# Designing a nanobody against desulfoferrodoxin

The target was desulfoferrodoxin from Nitrospinota, possibly a single domain of it: MARGLLATAGLLVLNPLKNAFAENYAASKAEPDLLARINRAKDPGTLRGLEVGHAPQIKSPDAVKAGEPFEVEVAVGQKLHEMIPTHYIDWIDLYAGEIFLTKMVLTPNLTQPVFKTMLVLRESAALRAVEHCNIHGLWEGTKRIEVV

The starting nanobody, numbered sequentially along its chain: QVQLVETGGGLVQAGGSLRLSCAASGRPISRYKIAWFRQAPGTEREFVALIFDSGVPYYADSVKGRFVISRDNDKNMAYLQMNSLKSEDTAIYYCGASSSPTFTGDNLEGKMNYWGQGTQVTVSS

A model of the two together, with the target as the first chain:
Amino acid sequence: MARGLLATAGLLVLNPLKNAFAENYAASKAEPDLLARINRAKDPGTLRGLEVGHAPQIKSPDAVKAGEPFEVEVAVGQKLHEMIPTHYIDWIDLYAGEIFLTKMVLTPNLTQPVFKTMLVLRESAALRAVEHCNIHGLWEGTKRIEVV
Amino acid sequence: QVQLVETGGGLVQAGGSLRLSCAASGRPISRYKIAWFRQAPGTEREFVALIFDSGVPYYADSVKGRFVISRDNDKNMAYLQMNSLKSEDTAIYYCGASSSPTFTGDNLEGKMNYWGQGTQVTVSS
Repeated sequence: MARGLLATAGLLVLNPLKNAFAENYAASKAEPDLLARINRAKDPGTLRGLEVGHAPQIKSPDAVKAGEPFEVEVAVGQKLHEMIPTHYIDWIDLYAGEIFLTKMVLTPNLTQPVFKTMLVLRESAALRAVEHCNIHGLWEGTKRIEVV
Repeated sequence: QVQLVETGGGLVQAGGSLRLSCAASGRPISRYKIAWFRQAPGTEREFVALIFDSGVPYYADSVKGRFVISRDNDKNMAYLQMNSLKSEDTAIYYCGASSSPTFTGDNLEGKMNYWGQGTQVTVSS
């Protein structure tokens, strides 16, 4: 009994702006296997099942000049994920390799899980988009960009 | 050690096409970036096209849309398909290979570890 109180109290404080029913509903509907790891499409060229709505899609040039700005679009997923209070994408992180670039925080009913940003790279890197679904856990998509 | 040999050069009329081959030996090219450069008499060697070890190509502005670089790692070959040739494309064409982990900046030529002997391309009016 005492063990659970310390862990769960911290999590509840972290989400004060969310509807209590939506937060409780999402937790009760969570799929533990998907929450235990970062999920990825098995074959990025052929998405199936939950991958279609969850695997982040990165649209960018394949090669860019070092130091020249270029546009990147990140969308979750190939078919945009729904954004209702009981089933939604919380946020999308974007990395270049291990370097954090930006985070988009999303609001159910009011935002769509897609954004564009301008990047500058000075060496080739794997872009990594990581998103969190309140029910289906963490999902990562990647795209390598070559820098000349 | 990597050895590179270019073939496929020759004389062609303006508007024509030519395919250059770069045959590699010694080591697999799968881990190398492969690039084509060219040099006309009295000029500095200039960058033409690059194909990363990932297979992603990159082109000089003067050849975009006309030239296509490719690689066949199984055959240890790289290719430059040259279409819609112009008289200003006349040059000796060299293939080069680079293992540099960073392949950026103003001097791509200086990043090449290995060079071929070159093959002449002449585009006549």

All structures and outcomes here are computed predictions, not measurements, and real binding may differ.

1. S54Y+F103V+L108F ranked far worse than the starting design, which remained the baseline. The binder's S54, in CDR2, had hydrogen-bonded to target E146. In CDR3, L108 had rested on target V148, and F103 had grazed target V147 and V148. The variant could not be placed reliably on the target. Tyrosine holds its hydroxyl much farther out than serine and may have lost the hydrogen bond, but the three effects could not be separated.

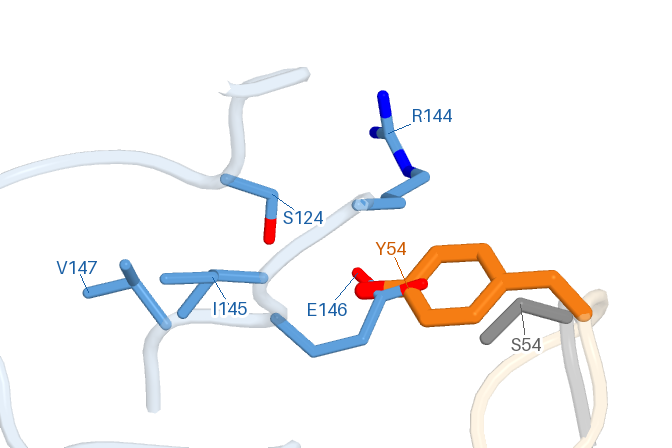
S54Y laid onto the earlier pose near target R144, I145 and E146, with the old side chain gray, the new one orange and target residues blue. Only one of the repeated predictions is pictured each time, with dashes for its possible hydrogen bonds; the text goes by what most predictions agree on, which may be fewer bonds.

2. S54I+T104Y+L108G greatly underperformed the baseline in silico and was dropped. Its binding position was uncertain, but the chemistry suggests several costs. Isoleucine lacks the hydroxyl that the binder's S54 had offered target E146. Tyrosine is much larger than T104, which had nestled against target A66, V147 and V148, and glycine left no side chain where L108 had met target V148.

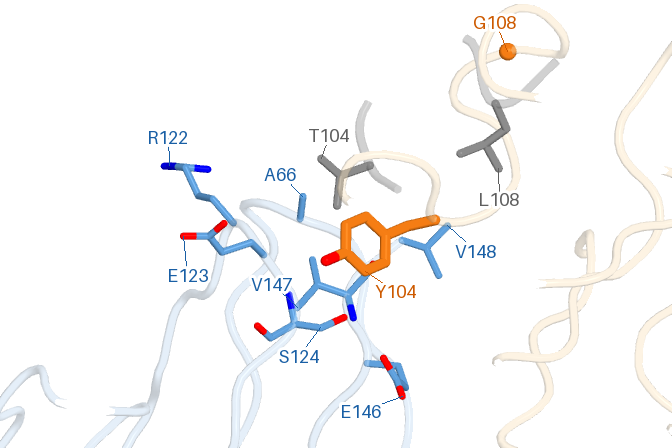
T104Y and L108G overlaid on the earlier pose, with target A66, V147 and V148.

3. L50R+G105M+L108R was predicted to bind far worse, and the baseline stood. All three binder positions had bordered target V148, with L108 pressed against it and L50 and G105 at its fringe. No dependable model of the complex emerged. Two charged arginines plausibly made poor neighbors for a nonpolar valine, while the effect of the methionine could not be judged.

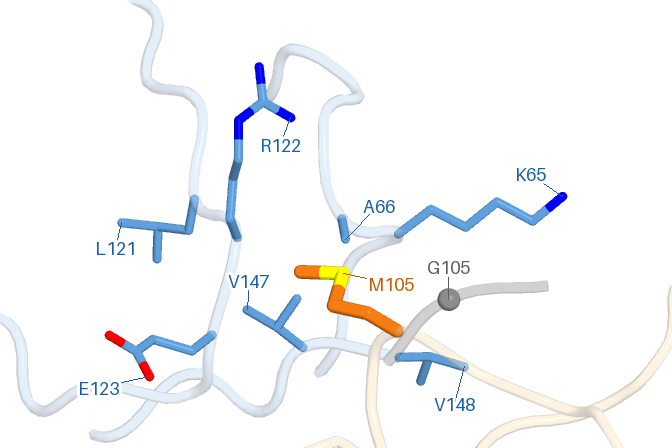
G105M superimposed on the earlier pose, near target K65, A66 and V148.

4. P57V+Y58N+G105S ranked far below the baseline and was not kept. The binder's Y58, in CDR2, had lain against target K65 and V148, whereas P57 had only brushed target A63, and G105 target V148. The variant had no well-defined binding arrangement. Exchanging a broad ring for a small polar amide may have removed useful packing, though losing proline could also have loosened the loop.

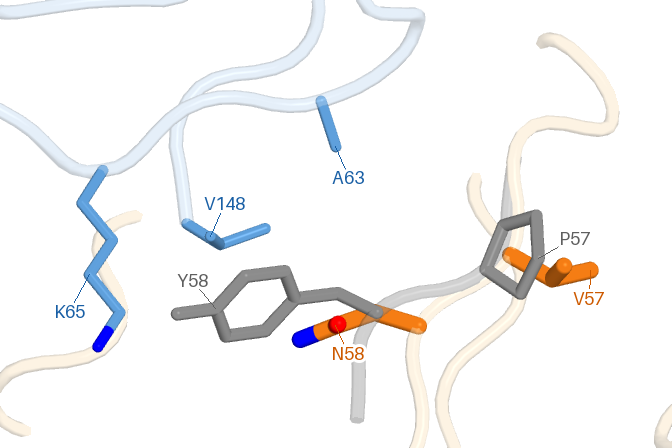
Y58N and P57V beside target A63, K65 and V148.

5. L50N+T102D+T104G was expected to reduce affinity sharply and was discarded. Its placement was unreliable, leaving only the old contacts as a guide. Glycine removed the side chain with which the binder's T104 had met target A66, V147 and V148. T102D put a negative charge at a position grazing the acidic target E123, and L50N put a polar group near target V148. Any of these could have contributed.

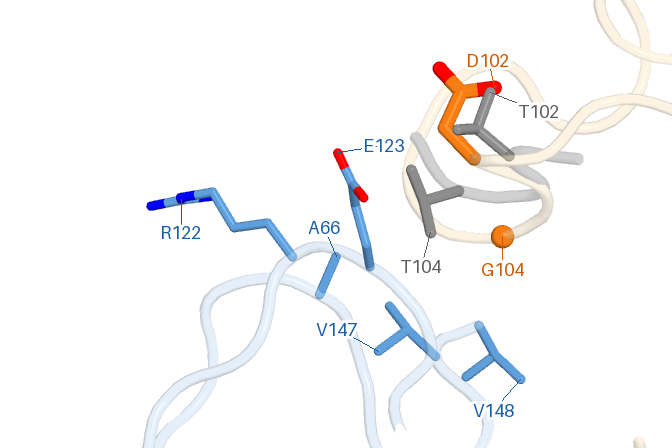
T104G and T102D with target A66, R122, E123, V147 and V148.

6. V56M ranked far worse, leaving the baseline unchanged. The binder's V56, in CDR2, had sat against target D62, A63 and E146, and this single replacement left no credible docked structure. Both residues are hydrophobic, so shape was the likelier problem: valine is short and branched, and the longer methionine may not have fitted the same space.

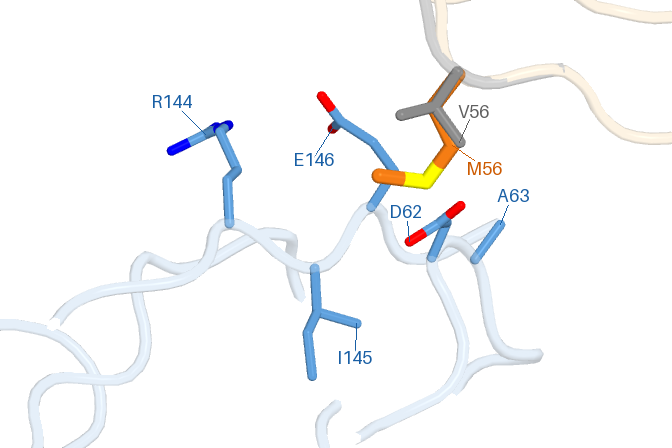
V56M laid onto the earlier pose, among target D62, A63 and E146.

7. I34M performed about the same as the baseline in silico and was not carried forward. Neither isoleucine nor methionine at this CDR1 position made a consistent contact with the target. Exchanging one nonpolar residue for another away from the interface apparently mattered little.

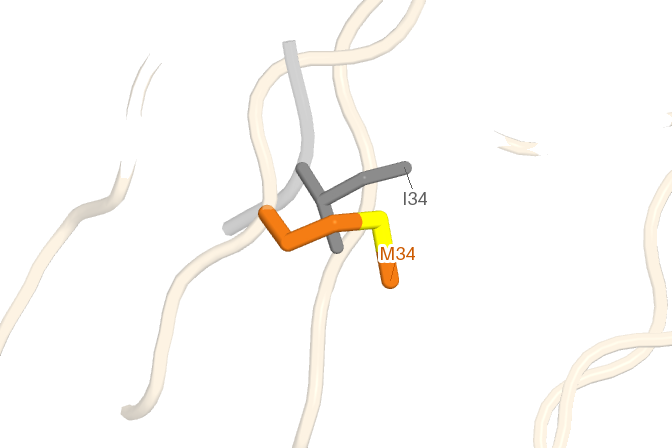
I34M, with no target residue close enough to be drawn.

8. K33D was predicted to bind much worse and was set aside. The binder's K33, in CDR1, had no persistent target contact, yet the variant could not be docked with confidence. The contacts did not explain this. Reversing the charge might have disturbed neighboring binder loops, or disfavored the approach to a site bearing acidic residues such as target D62 and E146.

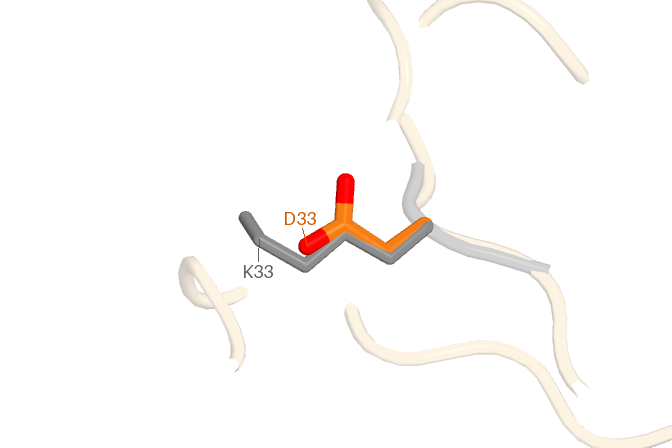
K33D overlaid on the earlier pose, with no target residue near enough to appear.

9. L50F+Y58V+F103Y underperformed by a wide margin in silico, so the starting design was still the baseline. No trustworthy binding geometry was found. Y58V took away the binder's ring against target K65 and V148, L50F added bulk at the edge of target V148, and F103Y added a hydroxyl near target V147 and V148. As in variant 4, losing the ring at position 58 was a plausible but untested cause.

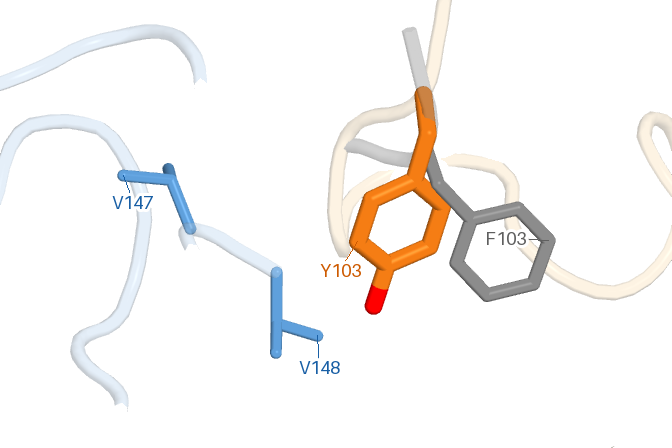
F103Y superimposed on the earlier pose, beside target V147 and V148.

10. L108F ranked better and became the baseline. The binder's F108 leaned on target V148 just as leucine had, and its broader ring may have covered the valine more fully. The gain came even though binder V56 lost contact with target A63, and binder Y58 with target K65. This replacement had also been part of variant 1, which shows how a poor combination can conceal a useful change.

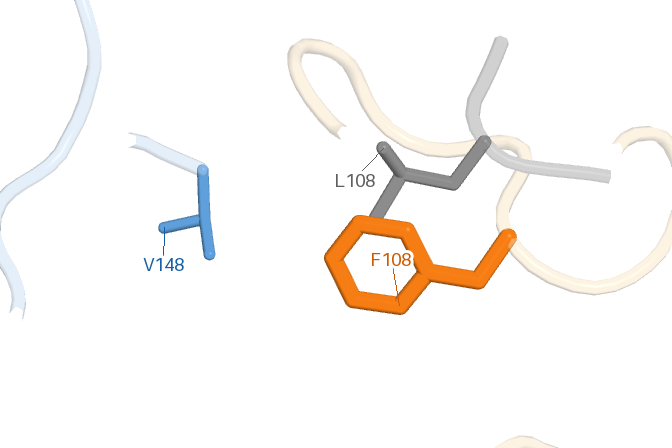
L108F next to target V148.

11. Y58W+F103L+D106E was expected to enhance affinity and was adopted as the baseline. The binder's Y58 had been touching only target V148, whereas the larger W58 spanned target A63, K65 and V148. In CDR3, D106 had had no regular partner, but E106, one carbon longer, formed a salt bridge with target K65. L103 stayed peripheral, just brushing target V148. Wider packing and the new charge pair probably helped, although neither was tested alone.

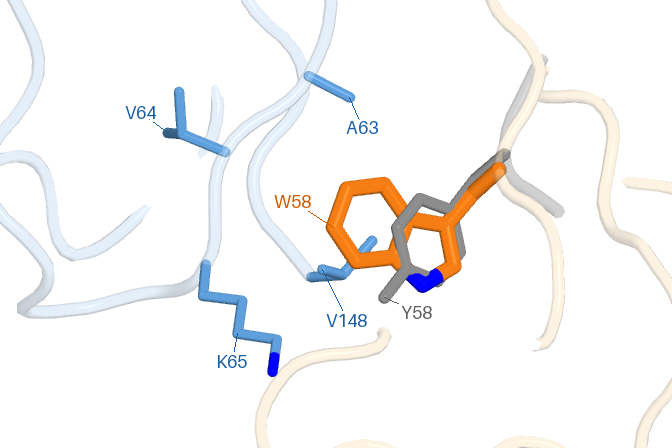
Y58W with target A63, V64, K65 and V148.

12. V56F+W58Y+L103F ranked far worse and was not retained. The binder's V56 had been touching target D62 and E146, and W58 target A63, K65 and V148, but the variant had no convincing placement. Two replacements merely restored residues present in variant 10, giving up the reach of tryptophan along the way. That left V56F as the main suspect, consistent with the poor result for the larger methionine at that position.

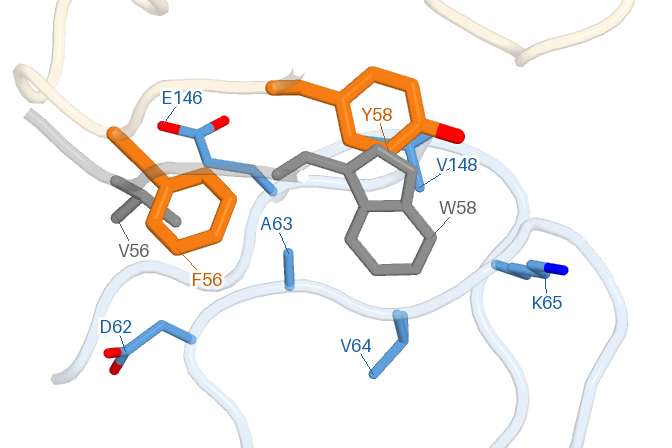
V56F and W58Y near target D62, A63, K65, E146 and V148.

13. I29L+D53P+G105W outperformed the baseline in silico and took its place. The binder's G105 had scarcely reached target V148, while W105 lay against target K65 and V148 and hydrogen-bonded to the backbone of target A66. Tryptophan suits such a spot because it combines a large nonpolar face with a hydrogen-bond donor. D53P removed a negative charge close to target E146, probably easing repulsion, though proline made no lasting contact itself. Binder position 29 stayed off the interface, and binder T104 lost contact with target V147. The gain could not be assigned to one replacement.

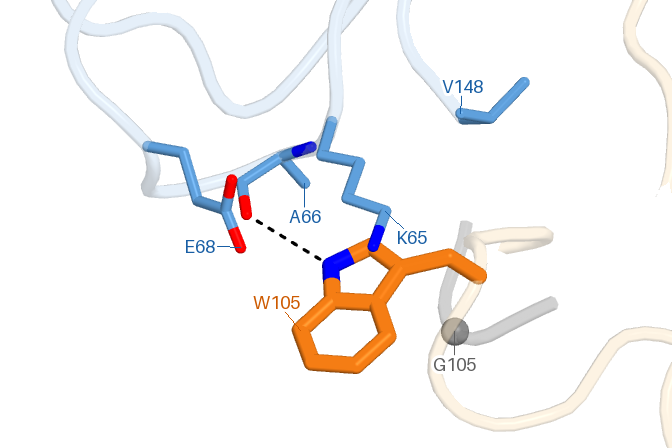
G105W beside target K65, A66, E68 and V148.

14. L50Y was predicted to bind far worse, and variant 13 remained the baseline. The binder's Y50 settled against target V148, which leucine had only skimmed. However, binder T104 lost its contacts with target A66 and V148, and binder W105 lost its hydrogen bond to the backbone of target A66. The larger ring seems to have displaced CDR3, gaining a contact at the expense of more valuable ones.

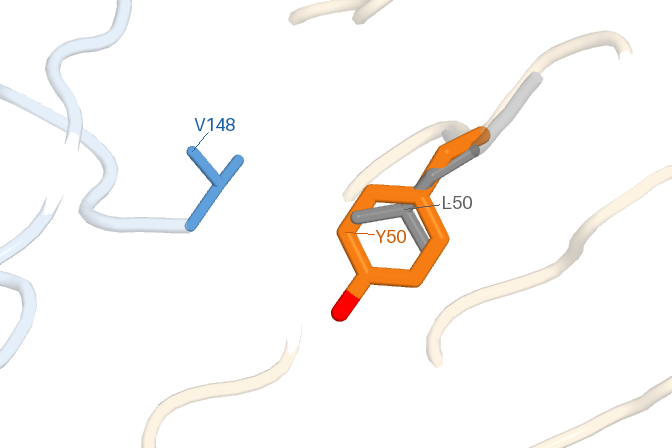
L50Y next to target V148.

15. L50I+F52Q+T104S ranked much worse and was dropped. The binder's F52, in CDR2, had covered target E146, V147 and V148, and T104 had met target A66 and V148. The variant's position on the target was unresolved. Glutamine replaced a nonpolar ring with a flexible polar chain, and serine lacked threonine's methyl group, so both may have weakened packing. Isoleucine also changed the branching at binder position 50, beside target V148.

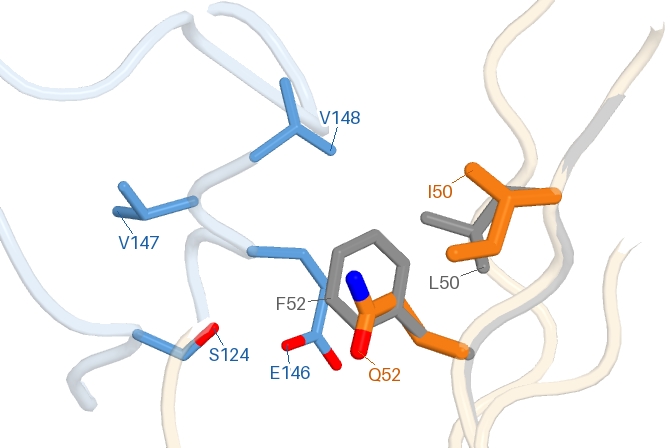
F52Q and L50I laid onto the earlier pose, with target E146, V147 and V148.

16. L50R was expected to reduce affinity greatly, and the baseline was kept. The binder's L50 had been at the margin of target V148, and with arginine there the complex could not be modelled reliably. A long, charged side chain probably fitted poorly in this nonpolar space. Together with L50Y, this suggested that a residue can be tightly constrained while hardly touching the target.

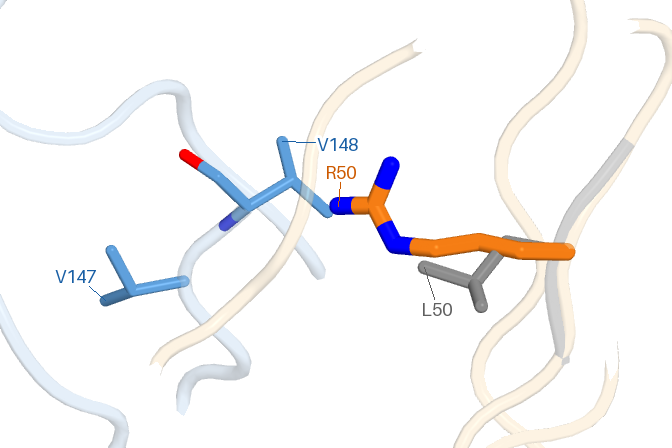
L50R overlaid on the earlier pose, near target V147 and V148.

The best design was variant 13, carrying I29L+D53P+Y58W+F103L+G105W+D106E+L108F. It ranked far better than the start, and its predicted interface was moderately confident.

Its sequence was: QVQLVETGGGLVQAGGSLRLSCAASGRPLSRYKIAWFRQAPGTEREFVALIFPSGVPWYADSVKGRFVISRDNDKNMAYLQMNSLKSEDTAIYYCGASSSPTLTWENFEGKMNYWGQGTQVTVSS

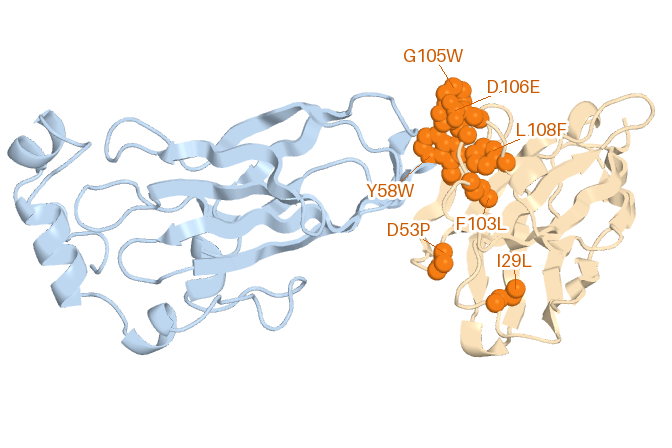
The whole final complex, with the target pale blue, the binder pale orange and side chains that differ from the start as orange spheres.

The predictions favored a binder that surrounds target V148 with nonpolar and especially aromatic side chains. Binder F52, W58, T104, W105 and F108 all met that residue in the final model. F52 also covered target E146 and V147, W58 extended along target A63, V64 and K65, and the small T104 reached target A66. W105 added packing on target K65 and a hydrogen bond to the backbone of target A66. Of the replacements retained, only L108F was shown to help by itself.

Around this core, the favored design had a small hydrogen-bond donor, S54, and a compact V56 facing target E146, with no acid at binder position 53. Binder E106 supplied a negative charge for the target's basic residues, pairing with target K65 when introduced and with target R122 in the final model.

The predictions argued against enlarging binder V56, putting tyrosine or arginine in place of L50, and reversing the charge of K33. Losing the ring at binder position 52 or 58, or altering S54 or T104, also went with much worse rankings, though only in combinations. Added bulk appeared useful at binder positions 58, 105 and 108, where there seemed to be room to lie against the target without dislodging its other main contacts.